# Fitting a helical minibinder to an oxidized purine nucleoside triphosphate hydrolase

Aromatic rings, positive charges and a glycine-containing loop lie close together at this site on the oxidized purine nucleoside triphosphate hydrolase of Elateroidea. A binder has to cover the nonpolar surfaces while leaving the polar groups with partners, whether water or its own side chains. All structures and binding outcomes below were computed, not measured.

Target sequence: MHTTHYTLIFIKTQNHVLLGYKKRGFGQQKWNGFGGKLEENETISEGAIRELFEESNLVVEKQHLHYMGVVTYDDDVHRRIVYIFSASQVEGDLKESDEMRPQWFEFENIPYHNMWPDSQFWLPLVLNDHHLQARFTYNDYKIYKYNVEQLDVIPDLIHVEA

Starting binder, 90 residues: MSEEERELREFMIYRLLDLLADIAEEAGNKELEARAKRLIDLIDSGKVDVSKNQEKFEKLKKKAHKYFEKPDEELAEELIELIEELIEAQ

A model of the two together, with the target as the first chain:
């Protein structure tokens, strides 16, 4: 089983979330939070902060970055682990890039039909400041089974940073 | 097939090719790595349609799984040939 690690940040207020529209490349024409594949020689938190800046020009300080939990995607040969973060305090001027067009959405207007299909099952937990653990298992290009669980106690992120 | 199912197939093929590129790089096979990345780009741009090439993508998946278990030069050559066929299939 090969494992790949990703980060994903949702910038939010009490009733709005910032999403990015992917203008080209994999996942184009879909909305998501900001994130990507973890690189060598960075911690998970560092990767999340780097990807936010690259995709939105926003800067978040580590003390304002909140680890919300993990979404895992499994198939026969590959485990994809996505570390979910939220933040409400950021610096910098939000910028559209060639790759991403950022936009604020009220929670009731989130375009779930234009996001990856699993998002509707776990993103509401993040937006309501709950911690989570979710797992999606694939077989023959279909979701074979899934589990989404709200956690009372979030695992310490230190155990997953190398 | 539904739109959701088509999107999930494309997502799964992206993940397969991304992993193939990583493992090819680790094995020192720059040609296979480049071919996997090129196919990702063509799928992303719509020049290769995953839904129109399902049997070929199933063959690619099976060979890639063998390569993931034990990288070798012969499997890499077969993967390169299959990727080139997918690129030409439009």
């Amino acid at each position: 089983m090969h494992t790949t690690h990703y980060t994903l940040i949702f910038i939010k207020t009490q009733n709005h979330v910032l999403l990015g529209y992917k203008k080209r490349g994999f996942g184009q024409q879909k909305w998501n939070g900001f994130g990507g594949k973890l690189e060598e020689n960075e911690t998970i938190s560092e990767g999340a902060i780097r990807e936010l800046f690259e995709e939105s020009n926003l800067v978040v300080e580590k003390q304002h970055l909140h680890y919300m939990g993990v979404v895992t995607y499994d198939d026969d040969v590959h485990r994809r682990i996505v570390y979910i973060f939220s933040a409400s305090q950021v610096e910098g001027d939000l910028k559209e890039s060639d790759e991403m067009r950022p936009q604020w959405f009220e929670f009731e207007n989130i375009p779930y039909h234009n996001m990856w299909p699993d998002s509707q099952f776990w993103l509401p937990l993040v937006l309501n400041d709950h911690h989570l653990q979710a797992r999606f298992t694939y077989n023959d290009y279909k979701i074979y089974k899934y589990n989404v669980e709200q956690l009372d106690v979030i695992p310490d992120l230190i155990h997953v940073e190398a | 097939m539904s739109e959701e199912e088509r999107e999930l197939r494309e997502f799964m093929i992206y993940r397969l090719l991304d992993l193939l590129a990583d493992i090819a790089e680790e094995a020192g096979n720059k040609e296979l790595e480049a071919r996997a990345k090129r196919l990702i780009d063509l799928i992303d741009s719509g020049k290769v349609d995953v839904s129109k090439n399902q049997e070929k993508f199933e063959k690619l998946k099976k060979k890639a799984h063998k390569y993931f278990e034990k990288p070798d030069e012969e499997l890499a050559e077969e993967l390169i040939e299959l990727i080139e066929e997918l690129i030409e299939a439009q």

The binder's first helix supplied most of the starting interface. It ran from the target's Tyr141, past Phe26 and Trp116, toward Lys37, His2 and His78, while the third helix rested on the target's Val77. Each round mutated the parent, meaning the best binder so far.

## Round 1

With Arg9→Gly/Lys61→Gly, the binder was predicted to rank far below its parent. Arg9 had lain against the target's Tyr141, and Lys61 had only grazed that ring and neighbouring Asp140. The variant could not be placed reliably. Glycine removes a side chain and also tends to destabilize helices, so either effect may have contributed. The starting design remained the parent.

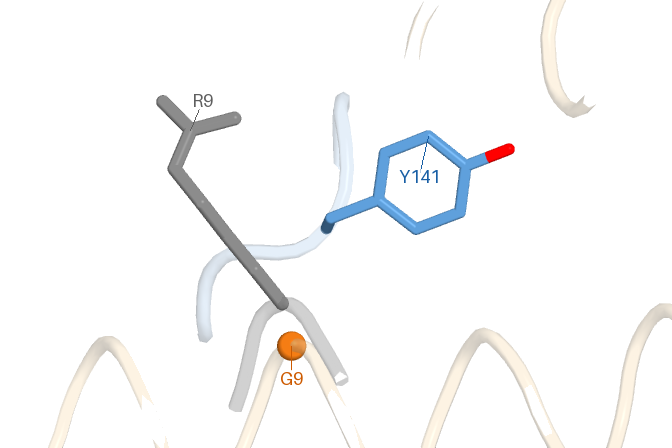
Arg9→Gly beside the target's Tyr141, with the old side chain gray, the new one orange and target residues blue. In every panel, a dashed line is a polar contact in that particular model; the discussion ignores those that don't recur across predictions.

## Round 2

Following Arg15→Leu, the binder was predicted to bind more strongly, and it became the parent. Arg15 had formed a salt bridge with the target's Asp75 and a hydrogen bond to its Tyr73 backbone, but had also pressed against the like-charged target Arg80. Leucine gave up both polar bonds and kept the packing on Arg80. The binder's Phe68 also gained a backbone hydrogen bond to the target's His2. Relieving the repulsion with a nonpolar side chain probably outweighed the lost bonds.

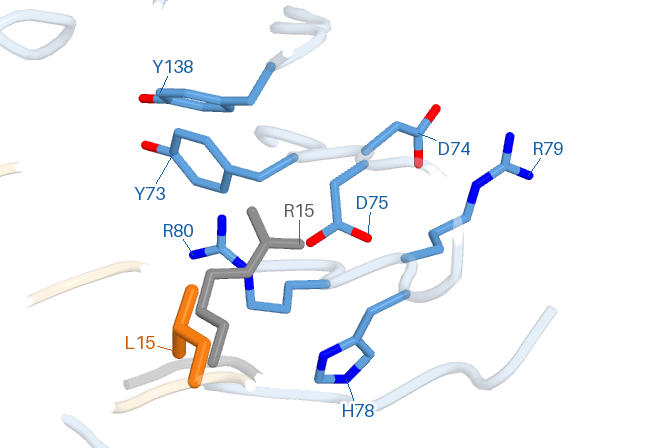
Arg15→Leu among target residues including Tyr73, Asp75 and Arg80.

## Round 3

Compared with the parent, the binder carrying Leu8→Arg/Asp18→Phe showed a large loss of predicted affinity. Leu8 had nestled against the target's Tyr138, Tyr141 and Lys142, and Asp18 had paired with its Lys37. No dependable pose emerged. Phenylalanine cannot keep that salt bridge, but the two mutations could not be judged separately. The parent stayed.

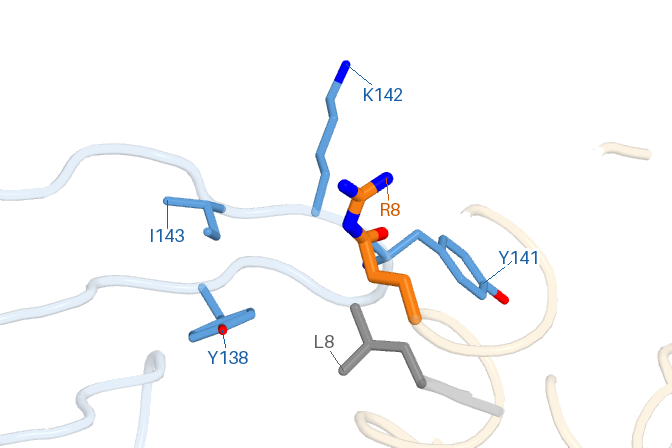
Leu8→Arg near the target's Tyr138, Tyr141 and Lys142.

## Round 4

With Glu10→Lys/Tyr14→Phe, modelled binding came out weaker, and the pair was dropped. Position 10 had no stable target contact before or after, and Phe14 lay on the target's Phe26 as tyrosine had. The binder's Phe11 even added a contact with the target's Tyr138. These contacts did not explain the decline.

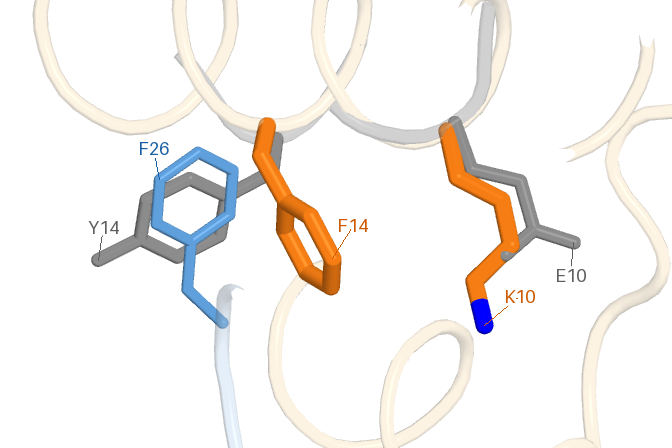
Glu10→Lys/Tyr14→Phe, with the target's Phe26.

## Round 5

Bearing Phe11→Trp/Tyr14→Phe, the binder was expected to bind much less strongly and was set aside. Phe11 had fitted among the target's Phe26, Arg80 and Trp116, with Tyr14 also on Phe26. The new complex had no trustworthy arrangement. The larger indole may have crowded this space, although it was not tried alone.

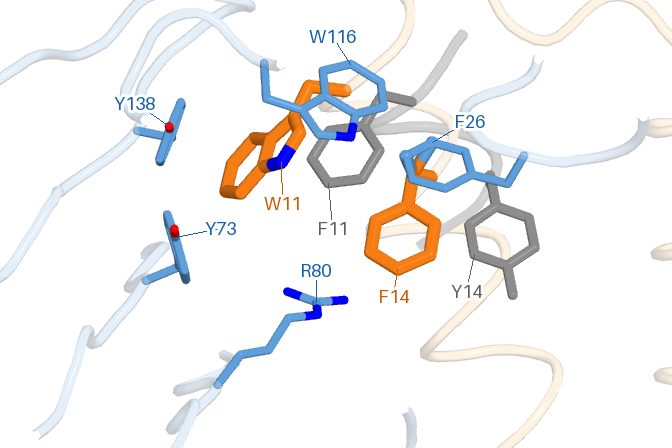
Phe11→Trp/Tyr14→Phe near the target's Phe26, Arg80 and Trp116.

## Round 6

Tyr14→Glu/Asp18→Ala/Glu58→Ala put the binder far below the parent in predicted binding. Together they removed the ring on the target's Phe26, a carboxylate paired with its Lys37, and another hydrogen-bonded to its Tyr141. Placement became uncertain, and no single loss could be blamed. The parent was retained.

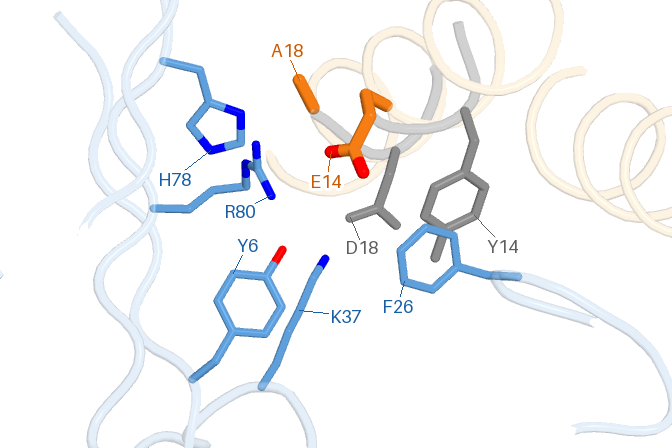
Tyr14→Glu/Asp18→Ala, laid onto the parent's pose, near the target's Phe26 and Lys37.

## Round 7

After Phe11→Asp, predicted binding was much weaker, and the parent stood. A short, charged side chain replaced the ring that had touched the target's Phe26, Arg80 and Trp116, and the binder no longer settled into a credible pose. In this parent, aspartate apparently could not make up for the lost aromatic packing.

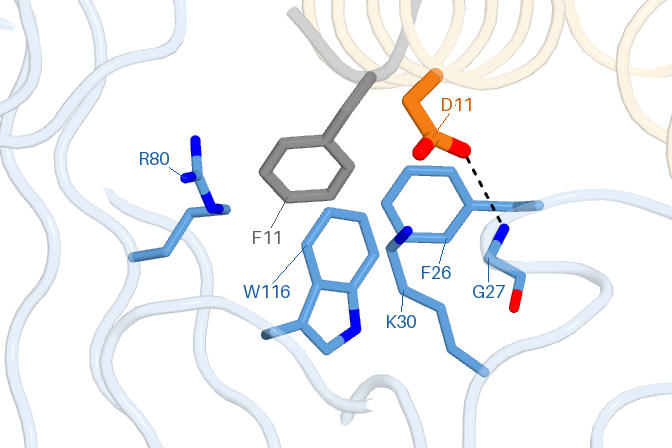
Phe11→Asp near the target's Phe26, Gly27, Lys30, Arg80 and Trp116.

## Round 8

Relative to the parent, Leu8→Trp/Asp18→Thr brought a steep fall in computed affinity and was discarded. It put a bulky ring where leucine had met the target's Tyr138, Tyr141 and Lys142, and removed a charge that had faced its Lys37. The pose was unresolved. Every variant lacking Asp18 had now fared badly, suggesting that its salt bridge mattered, though each had carried other mutations.

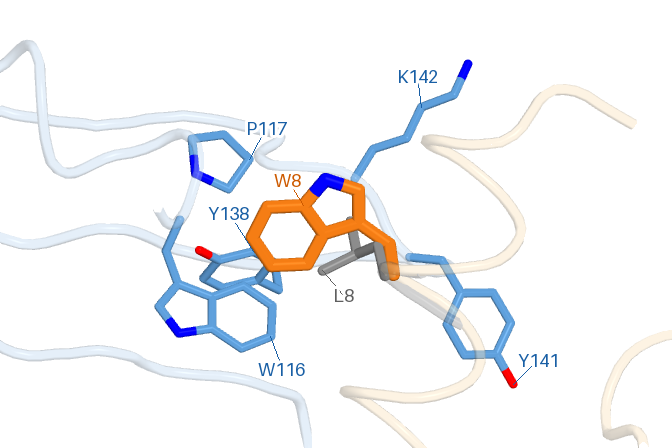
Leu8→Trp, laid onto the parent's pose, near the target's Tyr138, Tyr141 and Lys142.

## Round 9

With Leu8→Lys/Tyr14→Phe/Ile80→Met, predicted binding came out weaker, so the parent was kept. Lys8 retained only Tyr141 of leucine's three target partners. Phe14 stayed on the target's Phe26, and binder position 80 remained without a lasting contact.

Elsewhere, the binder's Met12 traded target Tyr138 for Asp140, its Arg9 left target Tyr141, and its Asp44 lost a backbone hydrogen bond to target Gln28. The thinner interface may account for the result.

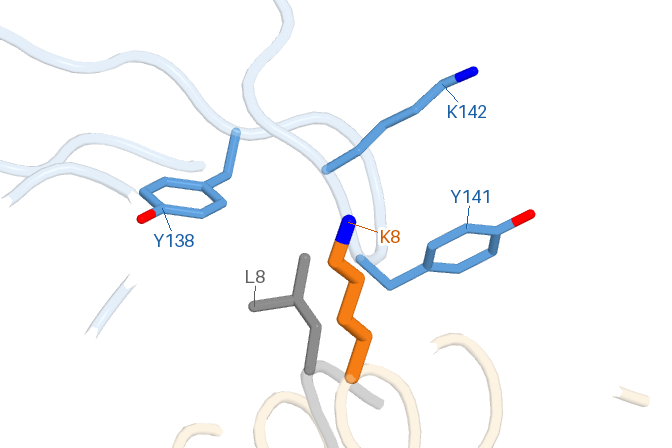
Leu8→Lys near the target's Tyr138, Tyr141 and Lys142.

## Round 10

Bearing Leu8→Arg/Phe11→Asp/Asp44→Asn, the binder was predicted to bind far more strongly and became the parent. Asp11 lost the target's Arg80 but still touched its Phe26 and Trp116, and added a hydrogen bond to its Gly27 backbone and a salt bridge with its Lys30. The binder's Glu10 gained a hydrogen bond to the target's Gln28.

Much was given up. Arg8 kept only the target's Tyr141. Asp44 had hydrogen-bonded to the target's Gly25 and Gln28, whereas Asn44 merely brushed Gly25. The binder's Glu7, Met12 and Glu58 lost their links to target Lys30, Tyr138 and Tyr141, respectively.

Phe11→Asp had fared badly alone in this same parent, so its effect depended on its companions. One possibility is that neutralizing position 44 let another carboxylate approach the loop, but no variant tested that separately.

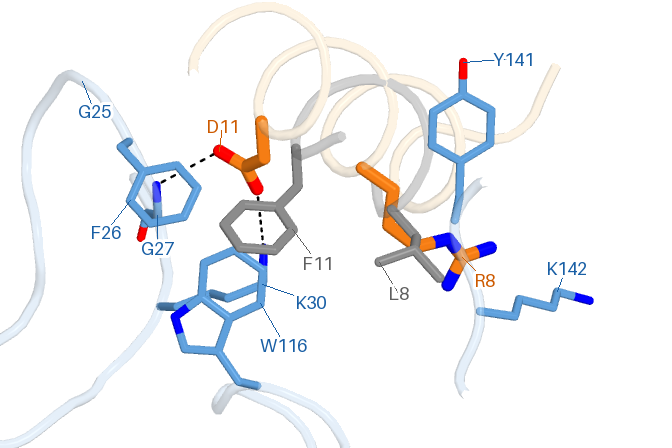
Leu8→Arg/Phe11→Asp with target residues including Phe26, Gly27, Lys30, Trp116 and Tyr141.

## Round 11

With Glu7→Lys/Tyr14→Val/Leu19→His, the binder likely ranked far below the parent, which was retained. Position 7 lost its faint contact with the target's Gln29 and Lys30, while Val14 still reached its Phe26. His19 exchanged the target's His2 for Val77 and added a hydrogen bond to its His78.

The pose shifted, giving the binder's Leu15 and Asn44 new hydrogen bonds. However, its Arg8, Glu10 and Asp11 parted from target Tyr141, Gln28 and Phe26, respectively, which plausibly cost more.

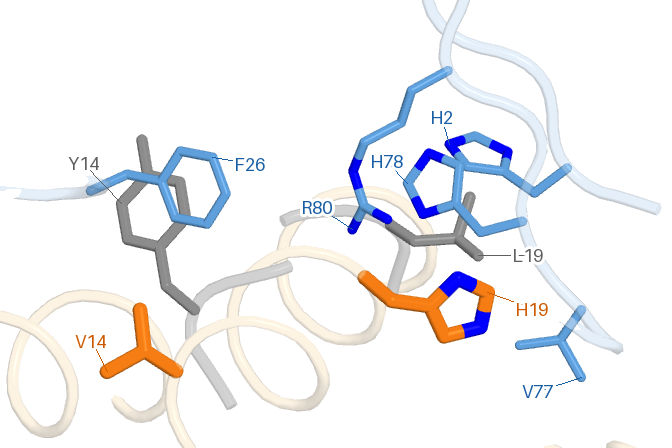
Tyr14→Val/Leu19→His near the target's His2, Phe26, Val77 and His78.

## Round 12

Following Leu19→Met, the binder was expected to bind more weakly and was not kept. Methionine preserved leucine's contacts with the target's His2 and His78 and also reached its Val77, but the binder's Phe68 lost its own contact with Val77. The longer, more flexible chain may have disturbed its neighbour's fit.

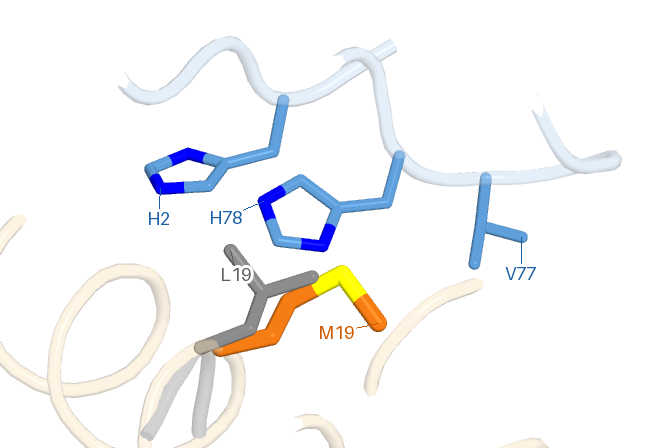
Leu19→Met beside the target's His2, Val77 and His78.

## Round 13

Against the same parent, Leu19→Thr caused a large loss of predicted affinity and was dropped. Threonine still touched the target's His2, but a hydrogen bond replaced the packing on its His78. That bond apparently could not substitute for leucine's nonpolar bulk, and threonine is also less suited to a helix.

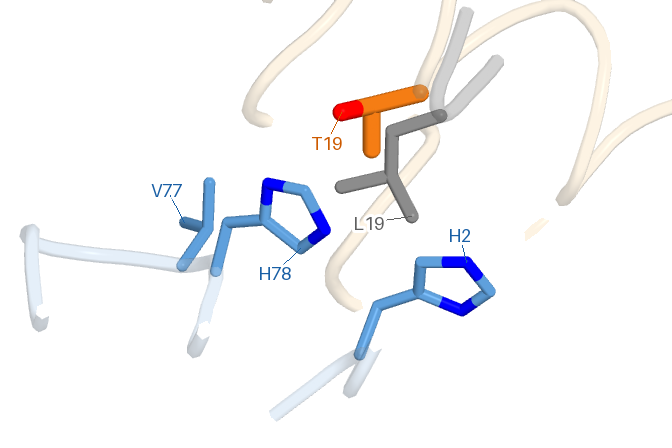
Leu19→Thr beside the target's His2, Val77 and His78.

## Round 14

With Tyr14→Ile/Ile23→His/Glu58→His, computed binding came out far weaker, leaving the parent unchanged. Tyr14 had covered the target's Phe26 and Ile23 its His2, while Glu58 no longer had a regular partner. No reliable complex was obtained, so disturbed packing at positions 14 and 23 remained only a possible cause.

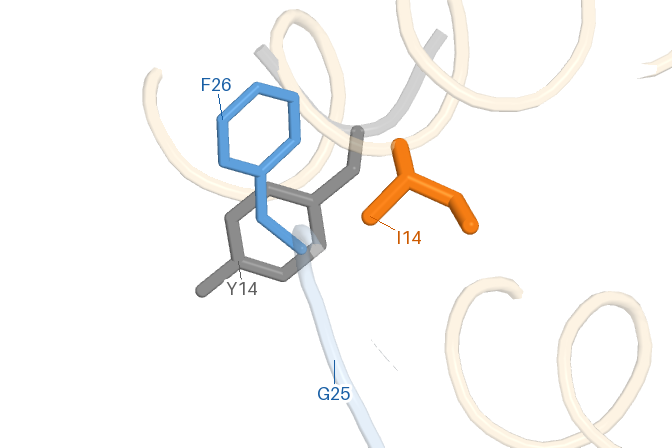
Tyr14→Ile near the target's Gly25 and Phe26.

## Round 15

Bearing Leu15→Glu/Phe68→Met, the binder was predicted to bind much less strongly and was set aside. Leu15 had packed against the target's Phe26 and Arg80. Glutamate kept the first contact and turned the second into a salt bridge, while Met68 hardly reached the target's Val77, on which phenylalanine had rested. The cost of stripping water from a carboxylate, the lost packing, or both may have outweighed the new ion pair.

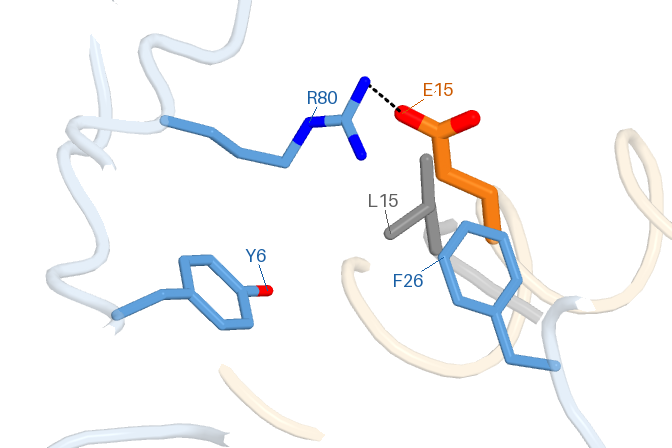
Leu15→Glu near the target's Tyr6, Phe26 and Arg80.

## Round 16

Leu15→Met ranked below the parent in predicted binding and was not carried forward. Methionine touched the same target residues, Phe26 and Arg80, and the binder's Asn44 settled onto target Gly25. However, the hydrogen bonds from binder Glu10 to target Gln28 and from binder Asp11 to the target's Gly27 backbone disappeared. Leucine's shape seemed to hold the helix better against this loop.

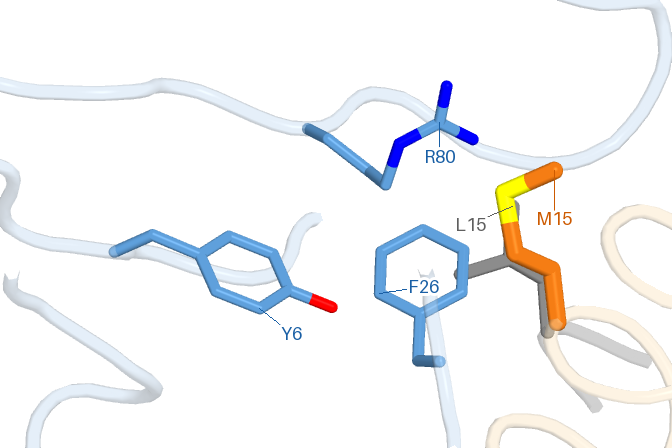
Leu15→Met near the target's Tyr6, Phe26 and Arg80.

## Round 17

Following Glu7→His/Phe68→Tyr, the binder was predicted to bind more strongly, and both mutations were kept. Glu7 had only skimmed the target's Gln29 and Lys30, whereas His7 lay against its Gln28 and Gln29. Tyr68 preserved the aromatic contact with the target's Val77. The binder's Asp11 lost its salt bridge with target Lys30, so that pairing was evidently dispensable here. The added loop packing may have helped, but neither mutation was tried alone.

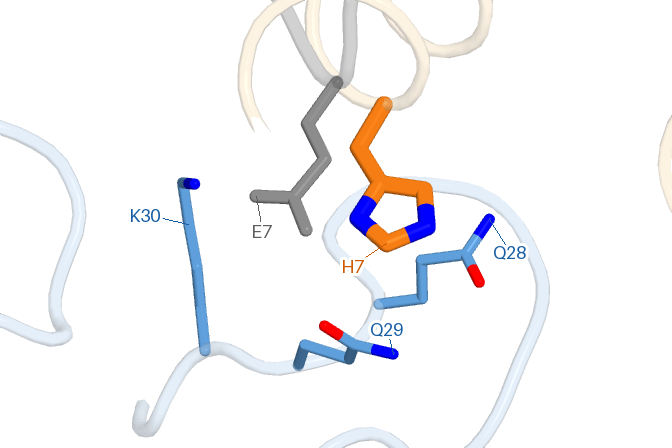
Glu7→His near the target's Gln28, Gln29 and Lys30.

## The final design

The best design came from round 17 and carried Glu7→His/Leu8→Arg/Phe11→Asp/Arg15→Leu/Asp44→Asn/Phe68→Tyr. Its predicted binding was far better than that of the starting design, and its interface was modelled with confidence.

Final sequence: MSEEERHRREDMIYLLLDLLADIAEEAGNKELEARAKRLIDLINSGKVDVSKNQEKFEKLKKKAHKYYEKPDEELAEELIELIEELIEAQ

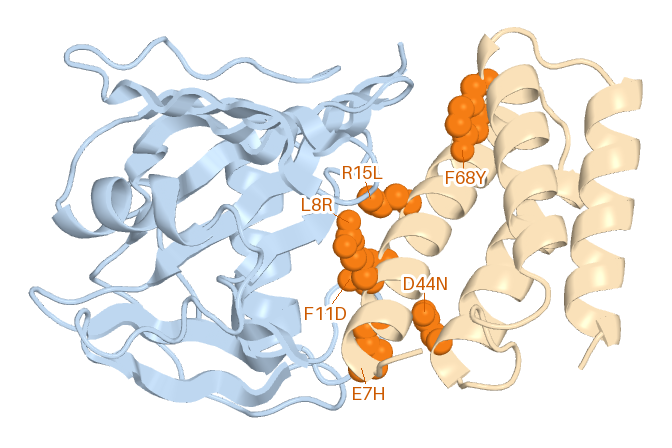
The whole final complex, with the target pale blue, the binder pale orange and side chains that differ from the start as orange spheres.

## What this target wants from a binder

The predictions favored leucine at binder position 15, against the target's Phe26 and Arg80, and at position 19, against its His2 and His78. Single mutations made these the clearest preferences. Even methionine fared worse at both positions, and charged or polar alternatives are best avoided there.

At the target's Gly27–Gln29 loop, the predictions favored the binder's Asp11 and Glu10 as hydrogen-bond partners, with His7 packed alongside. Asp11 helped only in a package with Arg8 and Asn44, so the three should be carried together.

The remaining support rested on less direct evidence. The favored design kept Tyr14 on target Phe26, the acidic Asp18 and Asp22 at target Lys37, and nonpolar Ile23 on target His2. Its long Arg8 and Met12 side chains lay on target Tyr141, and its His65 and Tyr68 rings on target Val77. The predictions argued for caution in replacing Tyr14 or Asp18, putting tryptophan at positions 8 or 11, or adding glycine to the helices, although each was tried only alongside other mutations.